The target is a barstar (barnase inhibitor) domain-containing protein from Brucellaceae, and this sequence may cover just one domain of it: MLPVYEIDCTGIENPDDLWRRYLSAVPAQDPESFGYTLDSFWDAVQWQGPGWPGECELVFRNTEALAQLKTRGGQPFLDAFRRLVADTDLVTIRLA

The site combines helical residues (W42, D43, Q46, W47, D87) with loop residues (including D30, Q48, W52, E55, D89, L90), so it is rich in both tryptophans and acids.

The starting design is an 88-residue minibinder that the prediction cannot place on the target with confidence: LEEEKEKAKKEVENSIRAFSGELRNRAIEEAAKSGKPLADAFKEDKKILLKGMALRPEYLEKVSKSKSAEEAKKYVKEFREKLEKLLQ

Predicted structure:
């Protein structure tokens, strides 16, 4: 039975807050080398790079808090996050 | 013995992480050389990654059931060899 880690997004004002909460909730490998971007997160969860949580289920709760965030390229963060979830095979990621 | 088994389990984990990184880098290099869309290059390597991941439970169990440090190290070596074959 795979572990389930919950990440509460309530009150997040920028993507760095999200990644800090992720690293607090998850026993991430090499957390000091995590790059604090969506690209780094995908490297972690799809390619087992720094931030890799092990095989698990990740549940991001209250993701409406992310609705106003933008990526570095100026795109809606939540749209990019959803695309990442669709492209991830090694862990199950749910947005609630 | 339990300390050596725990070390061997970490080596299995490190081996699959190195395998995963190699696949990612290989896909990027292939896309750059061929002009192929990166998504297409990743498609094949994601399949290979999943094959390698499927071996982990077997080898973690073999390490856990090992009766000596030498036996545990043998299973790590076998796991690495199977991963290398997947890269070919």
């Amino acid at each position: 039975m795979l572990p389930v880690y919950e990440i509460d997004c309530t009150g997040i004002e920028n993507p760095d807050d999200l990644w800090r909460r992720y690293l607090s909730a998850v026993p991430a490998q090499d957390p000091e080398s995590f790059g604090y971007t969506l690209d780094s997160f995908w490297d972690a969860v799809q390619w087992q790079g720094p931030g890799w949580p092990g095989e698990c289920e990740l549940v991001f709760r209250n993701t409406e808090a992310l609705a106003q965030l933008k990526t570095r390229g100026g795109q809606p963060f939540l749209d990019a996050f959803r695309r990442l979830v669709a492209d991830t095979d090694l862990v199950t990621i749910r947005l609630a | 013995l339990e300390e050596e088994k725990e070390k061997a389990k970490k080596e299995v984990e490190n081996s699959i992480r190195a395998f995963s990184g190699e696949l990612r880098n290989r896909a990027i290099e292939e896309a750059a050389k061929s002009g192929k869309p990166l998504a297409d290059a990743f498609k094949e390597d994601k399949k290979i990654l999943l094959k390698g991941m499927a071996l982990r439970p077997e080898y973690l169990e073999k390490v856990s059931k090992s009766k000596s440090a030498e036996e545990a190290k043998k299973y790590v070596k076998e796991f690495r060899e199977k991963l290398e074959k997947l890269l070919q």

All structures and outcomes here are computed, with each verdict coming from a predicted interface score rather than an assay. Each mutant is compared with the parent, meaning the best design so far. Substitutions are always in the binder.

## Mutant 1: I16P

I16P, in helix 1, gives a poorer predicted binder. Neither version docks reliably, so contacts cannot explain the difference. Proline lacks a backbone NH and tends to break helices, which is a plausible cause.

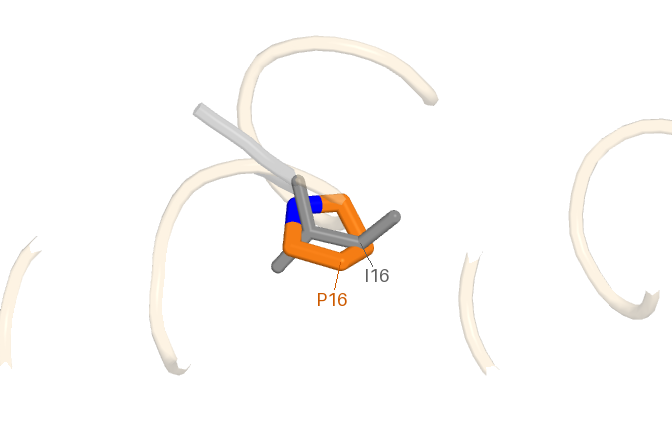
I16P with the old binder laid onto the new pose, the old side chain gray and the new one orange; target residues, blue in other close-ups, are too distant to draw. Dashes in these pictures mark polar contacts in a single prediction; the description keeps to bonds found in a majority of the models.

## Mutant 2: M53S

M53S, in helix 2, is inferior by the score. Again there is no trustworthy pose on either side. Replacing a long, greasy methionine with a small hydroxyl side chain may remove surface that could pack against the target.

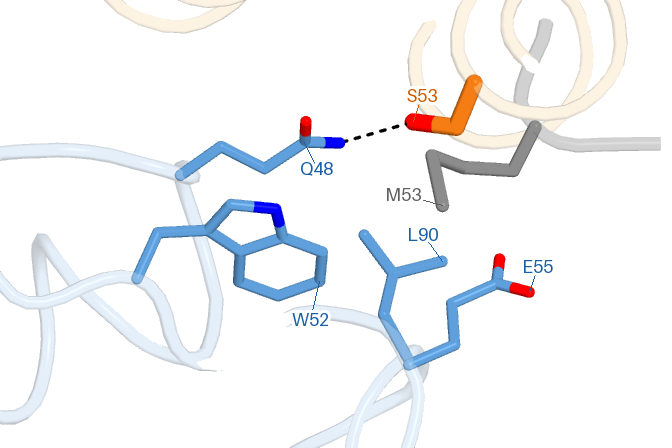
M53S, shown with target Q48, W52, E55 and L90.

## Mutant 3: L50K

With L50K in helix 2, the design is a better predicted binder. It now has a credible pose, in which K50 hydrogen-bonds to the backbone of target D89. A flexible, positive side chain probably suits this acidic loop better than leucine does. L50K is carried forward.

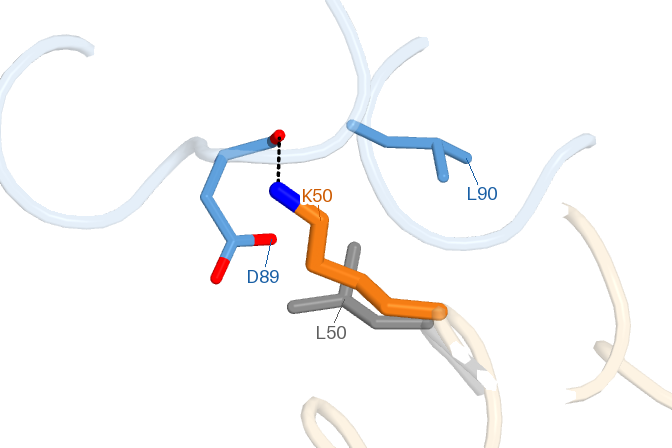
L50K beside target D89 and L90.

## Mutant 4: I16P + K46R

The pair I16P + K46R is far inferior by the score. In the parent, I16 only grazes target Q48, while K46 on helix 2 lies against target W42, Q46, W47 and D89 and hydrogen-bonds to the D87 backbone. The mutant has no dependable pose. Proline already hurt alone, but the bulkier arginine tip may contribute too.

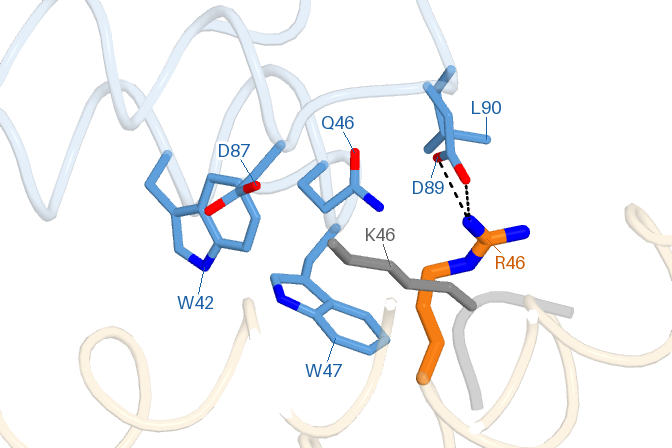
K46R among target W42, Q46, W47, D87, D89 and L90.

## Mutant 5: R24L + R56Y

R24L + R56Y makes a much poorer predicted binder. The parent's R24 (helix 1) forms a salt bridge with target D43 and rests on W47, and its R56 (helix 2) pairs with target E55. Neither replacement is charged, and the docking becomes uncertain. Lost charge pairing is the likely cause, though the blame cannot be divided.

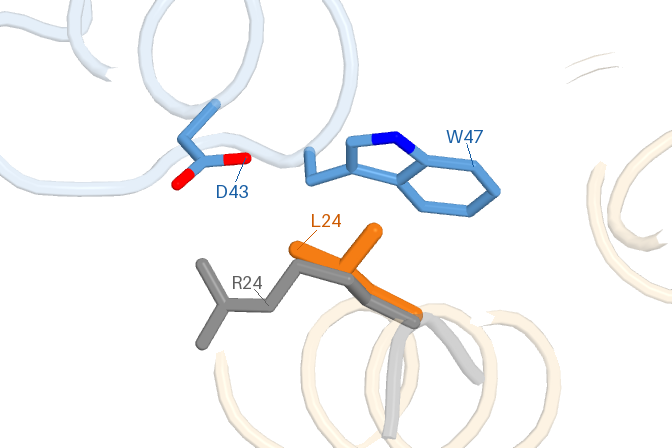
R24L laid onto the parent's pose, with target D43 and W47.

## Mutant 6: I16S + P57R

Together, I16S + P57R are far superior by the score. Where isoleucine hardly reached target Q48, S16 hydrogen-bonds to it through both backbone and side chain. P57 in helix 2 had no consistent partner, whereas R57 packs against target E55 and forms a salt bridge with it.

Elsewhere, binder S20 moves its hydrogen bond from the target's W47 backbone to Q48, and binder R24 and M53 gain packing on target D43 and W52, respectively. Removing proline may also steady the helix. Neither substitution can be credited alone, and both join the parent.

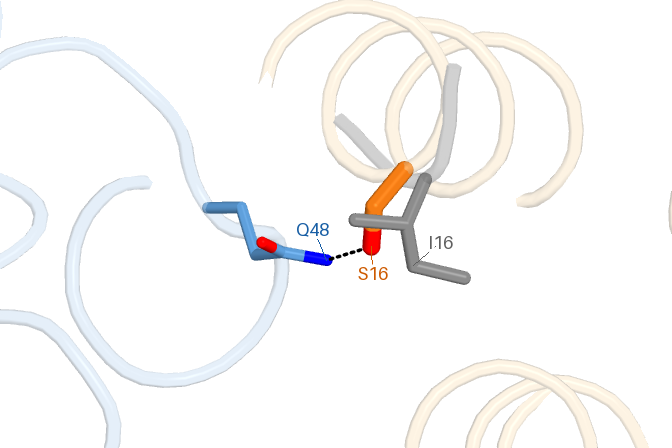
I16S next to target Q48.

## Mutant 7: R24K

R24K is about level with the parent by the score. Lysine keeps the salt bridge to target D43 and the contact with W47, giving up only arginine's packing against D43. Either long, positive side chain seems to serve. The parent keeps R24.

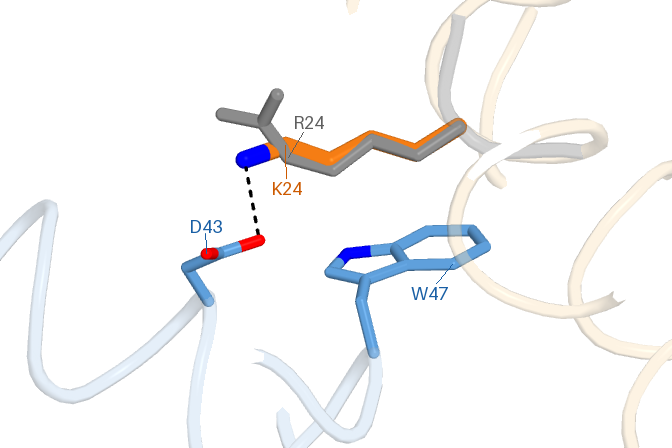
R24K with target D43 and W47.

## Mutant 8: F42I

A poorer predicted binder results from F42I in helix 2. Both side chains touch target W42 and W47, so the list of partners does not explain the drop. A flat aromatic ring may fit the tryptophans better than a smaller, branched isoleucine.

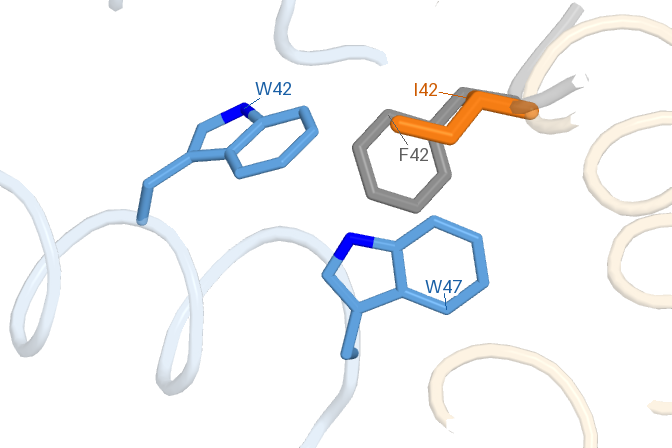
Binder F42I against target W42 and W47.

## Mutant 9: D45A

D45A, in helix 2, is a much better predicted binder. Aspartate and alanine both sit against target W47, so no new contact accounts for the gain. Alanine probably spares the cost of burying a carboxylate against a tryptophan on an already acidic surface, and it also favors helix formation. D45A is carried forward.

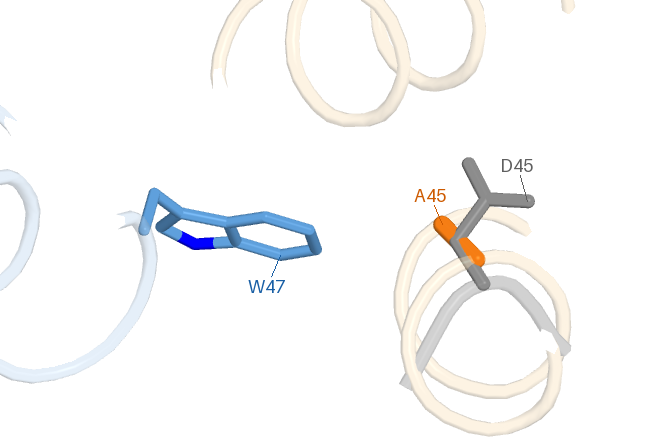
D45A beside target W47.

## Mutant 10: R24W + R56H

By the score, R24W + R56H is far inferior. The parent's arginines pair with target D43 and E55, and without them the model cannot settle on a placement. Tryptophan is bulky and neutral, and histidine is short and mostly uncharged, so presumably neither can stand in for a salt bridge.

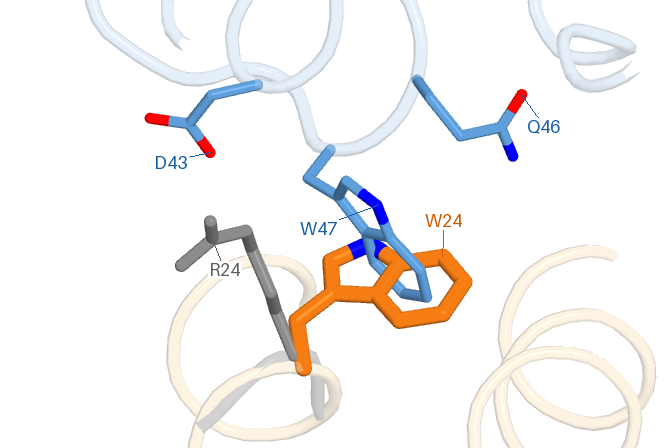
R24W overlaid on the parent's pose, near target D43, Q46 and W47.

## Mutant 11: K46L + L49I

Combining K46L + L49I in helix 2 yields a much poorer predicted binder. In the parent, K46 lies along target Q46 and W47 and bonds to the D87 backbone, while L49 nestles against target W47 and L90. No reliable pose survives. Leucine cannot donate lysine's hydrogen bond, and isoleucine branches closer to the backbone than leucine; either change could matter.

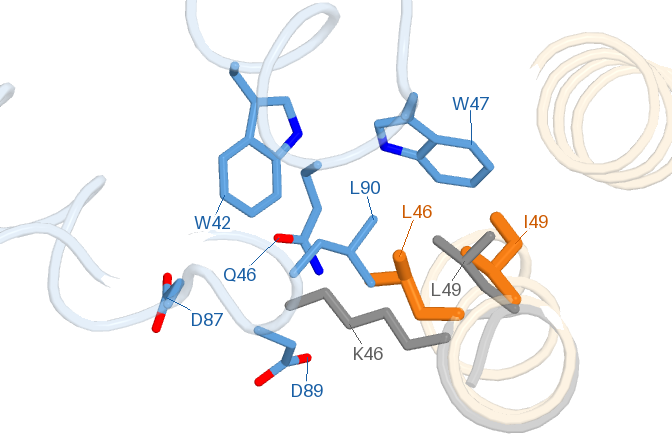
K46L + L49I with target W42, Q46, W47, D87, D89 and L90.

## Mutant 12: R24I

R24I alone is far inferior by the score. Arginine packed against target D43 and W47 and paired with the D43 charge, whereas the isoleucine version cannot be docked with confidence. Since lysine was tolerated, the inference is that this position needs reach and positive charge, and hydrophobicity is not enough.

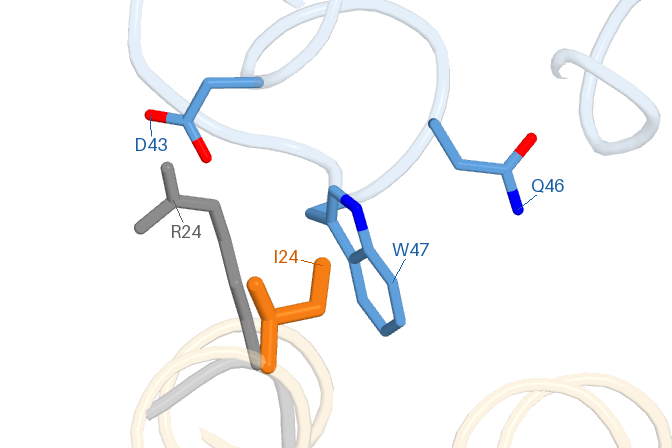
R24I placed on the parent's pose, with target D43, Q46 and W47.

## Mutant 13: L49E

L49E leaves the design a much poorer predicted binder. Leucine packed against target W47 and L90. Glutamate touches and hydrogen-bonds to target W42 and W47, but in a different binder pose. An acid probably fits badly in the original hydrophobic spot, and new hydrogen bonds need not mean a better interface.

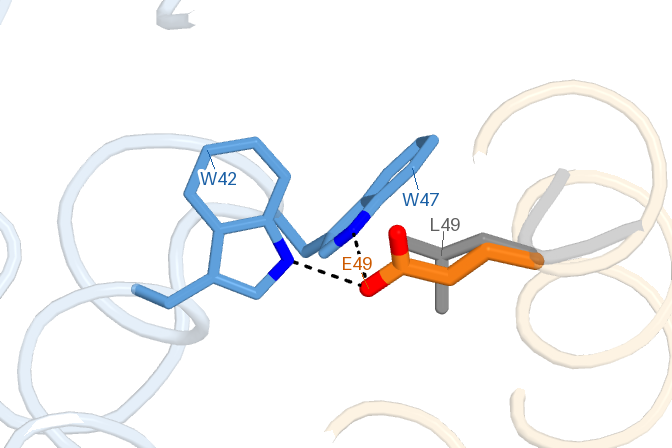
L49E with the old binder laid onto the new pose, beside target W42 and W47.

## Mutant 14: K46I

The K46I mutant is inferior by the score. Isoleucine still packs against target Q46 and W47 and adds D89, but the hydrogen bond to the D87 backbone is gone. Binder K50 gains packing and a salt bridge with target D89, which apparently do not make up for the missing amine at 46.

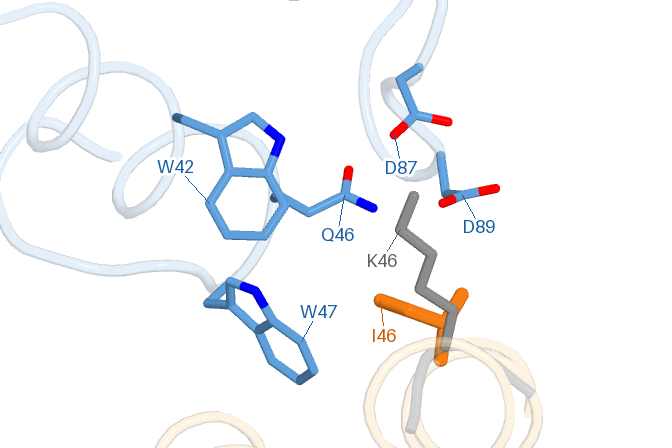
K46I among target W42, Q46, W47, D87 and D89.

## Mutant 15: F42K + L49F

F42K + L49F is a far poorer predicted binder. Where F42 lay against target W42 and W47, K42 just brushes W42. F49 retains leucine's partners, target W47 and L90, and extends to Q46 and D89.

Salt bridges appear from binder K46 to target D87 and D89, and from binder K50 to D89. However, binder S20, A45 and K46 stop packing against target Q48, W47 and Q46, respectively. This suggests that extra charge pairs cannot replace a snug fit around the tryptophans, although the pair does not isolate either substitution.

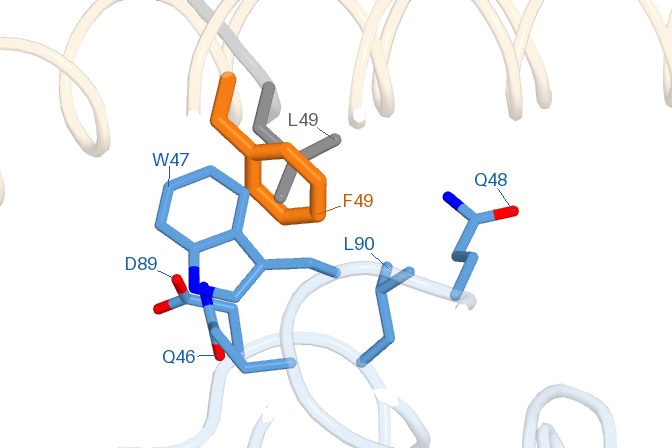
L49F with target Q46, W47, Q48, D89 and L90.

## Mutant 16: S16K

S16K proves far inferior by the score. The parent's serine hydrogen-bonds to target Q48, and with lysine the placement becomes unreliable. A long, charged side chain may crowd this loop, so adding positive charge does not help everywhere on an acidic target.

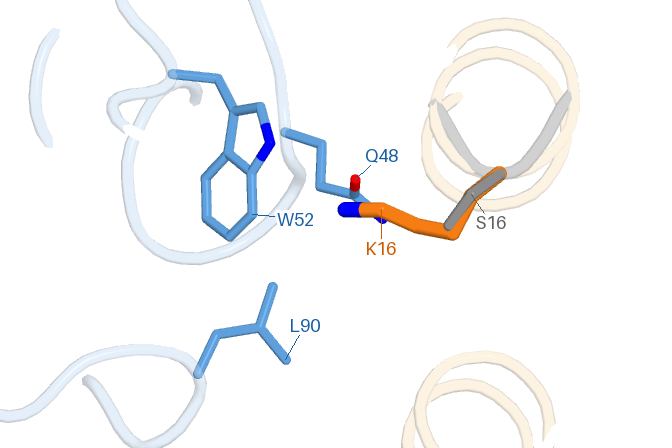
S16K superimposed on the parent's pose, with target Q48, W52 and L90.

## Mutant 17: S16N + R24K

As a predicted binder, S16N + R24K is comparable to the parent. N16 hydrogen-bonds to target Q48, though without serine's backbone bond, and K24 holds on to target D43 and W47. Binder S20 switches its hydrogen bond back to the target's W47 backbone, and binder R57 loses its packing against E55. A compact polar residue at 16 seems sufficient. Neither substitution is kept.

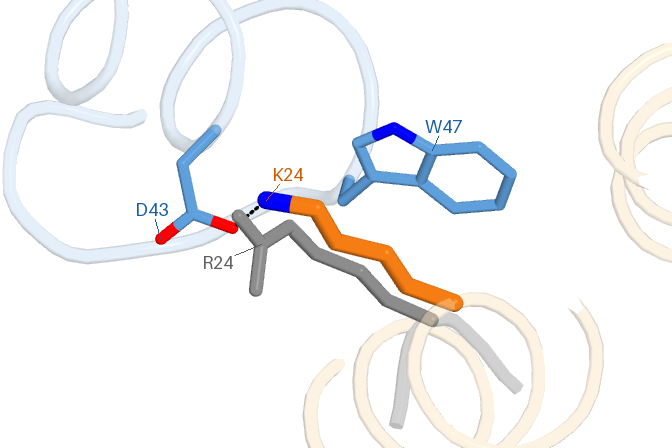
The R24K substitution of this pair, beside target D43 and W47.

## Mutant 18: R57V

With R57V, the design is a poorer predicted binder. Arginine's packing and salt bridge with target E55 dwindle to a glancing touch from valine. This supports a role for the charge pair, though valine's lower helix propensity may also count.

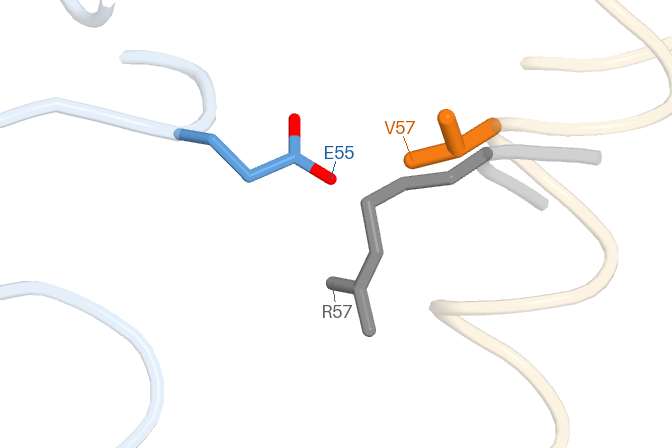
R57V next to target E55.

## Mutant 19: L23M

L23M, in helix 1, leaves the score essentially unchanged. Leucine and methionine each only skim target W47, so a similar hydrophobic residue at this fringe position probably alters little. L23 stays.

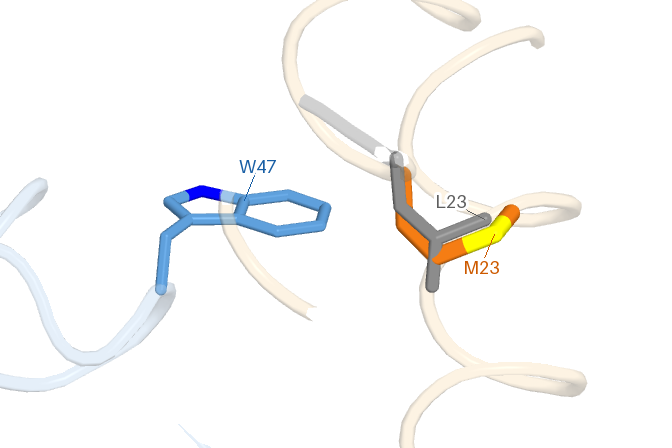
L23M near target W47.

## The best design and what the target favors

The best design is mutant 9, which carries I16S + D45A + L50K + P57R. It has a confidently modelled interface and is a far better predicted binder than the start.

Its sequence is: LEEEKEKAKKEVENSSRAFSGELRNRAIEEAAKSGKPLADAFKEAKKILKKGMALRREYLEKVSKSKSAEEAKKYVKEFREKLEKLLQ

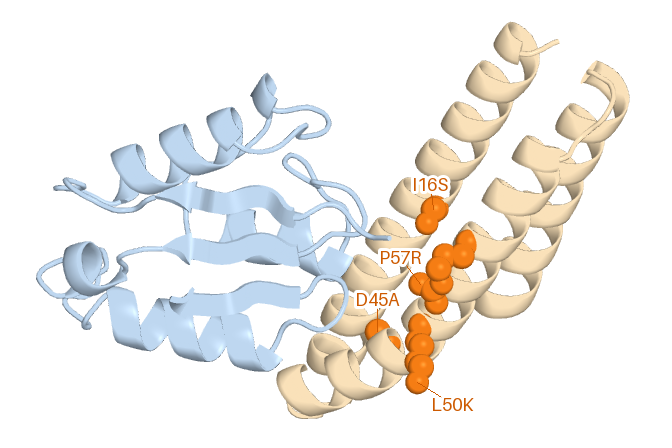
The whole final complex, with the target pale blue, the binder pale orange and the side chains that differ from the start as orange spheres.

The predictions favor a hydrophobic patch on helix 2 built around target W47: phenylalanine at binder position 42, a small neutral alanine at 45 and leucine at 49. Binder M53 extends this packing across target Q48, W52, E55 and L90. On helix 1, they favor compact polar residues facing target Q48, namely serine or asparagine at 16 alongside S20.

Around that patch, the predictions favor long, positive side chains with specific partners. Arginine or lysine at 24 pairs with target D43, lysine at 46 reaches the target's D87 backbone, and arginines at 56 and 57 meet target E55, although 56 was never changed alone. Binder R17 pairs with target D30 but is untested. K50 helped when introduced, yet is not among the final model's steady contacts.

The things to avoid, on these predictions, are acids facing target W47 at 45 or 49, hydrophobic replacements for the positive residues at 24, 46 and 57, proline or lysine at 16, and trading away the packing of F42 or M53.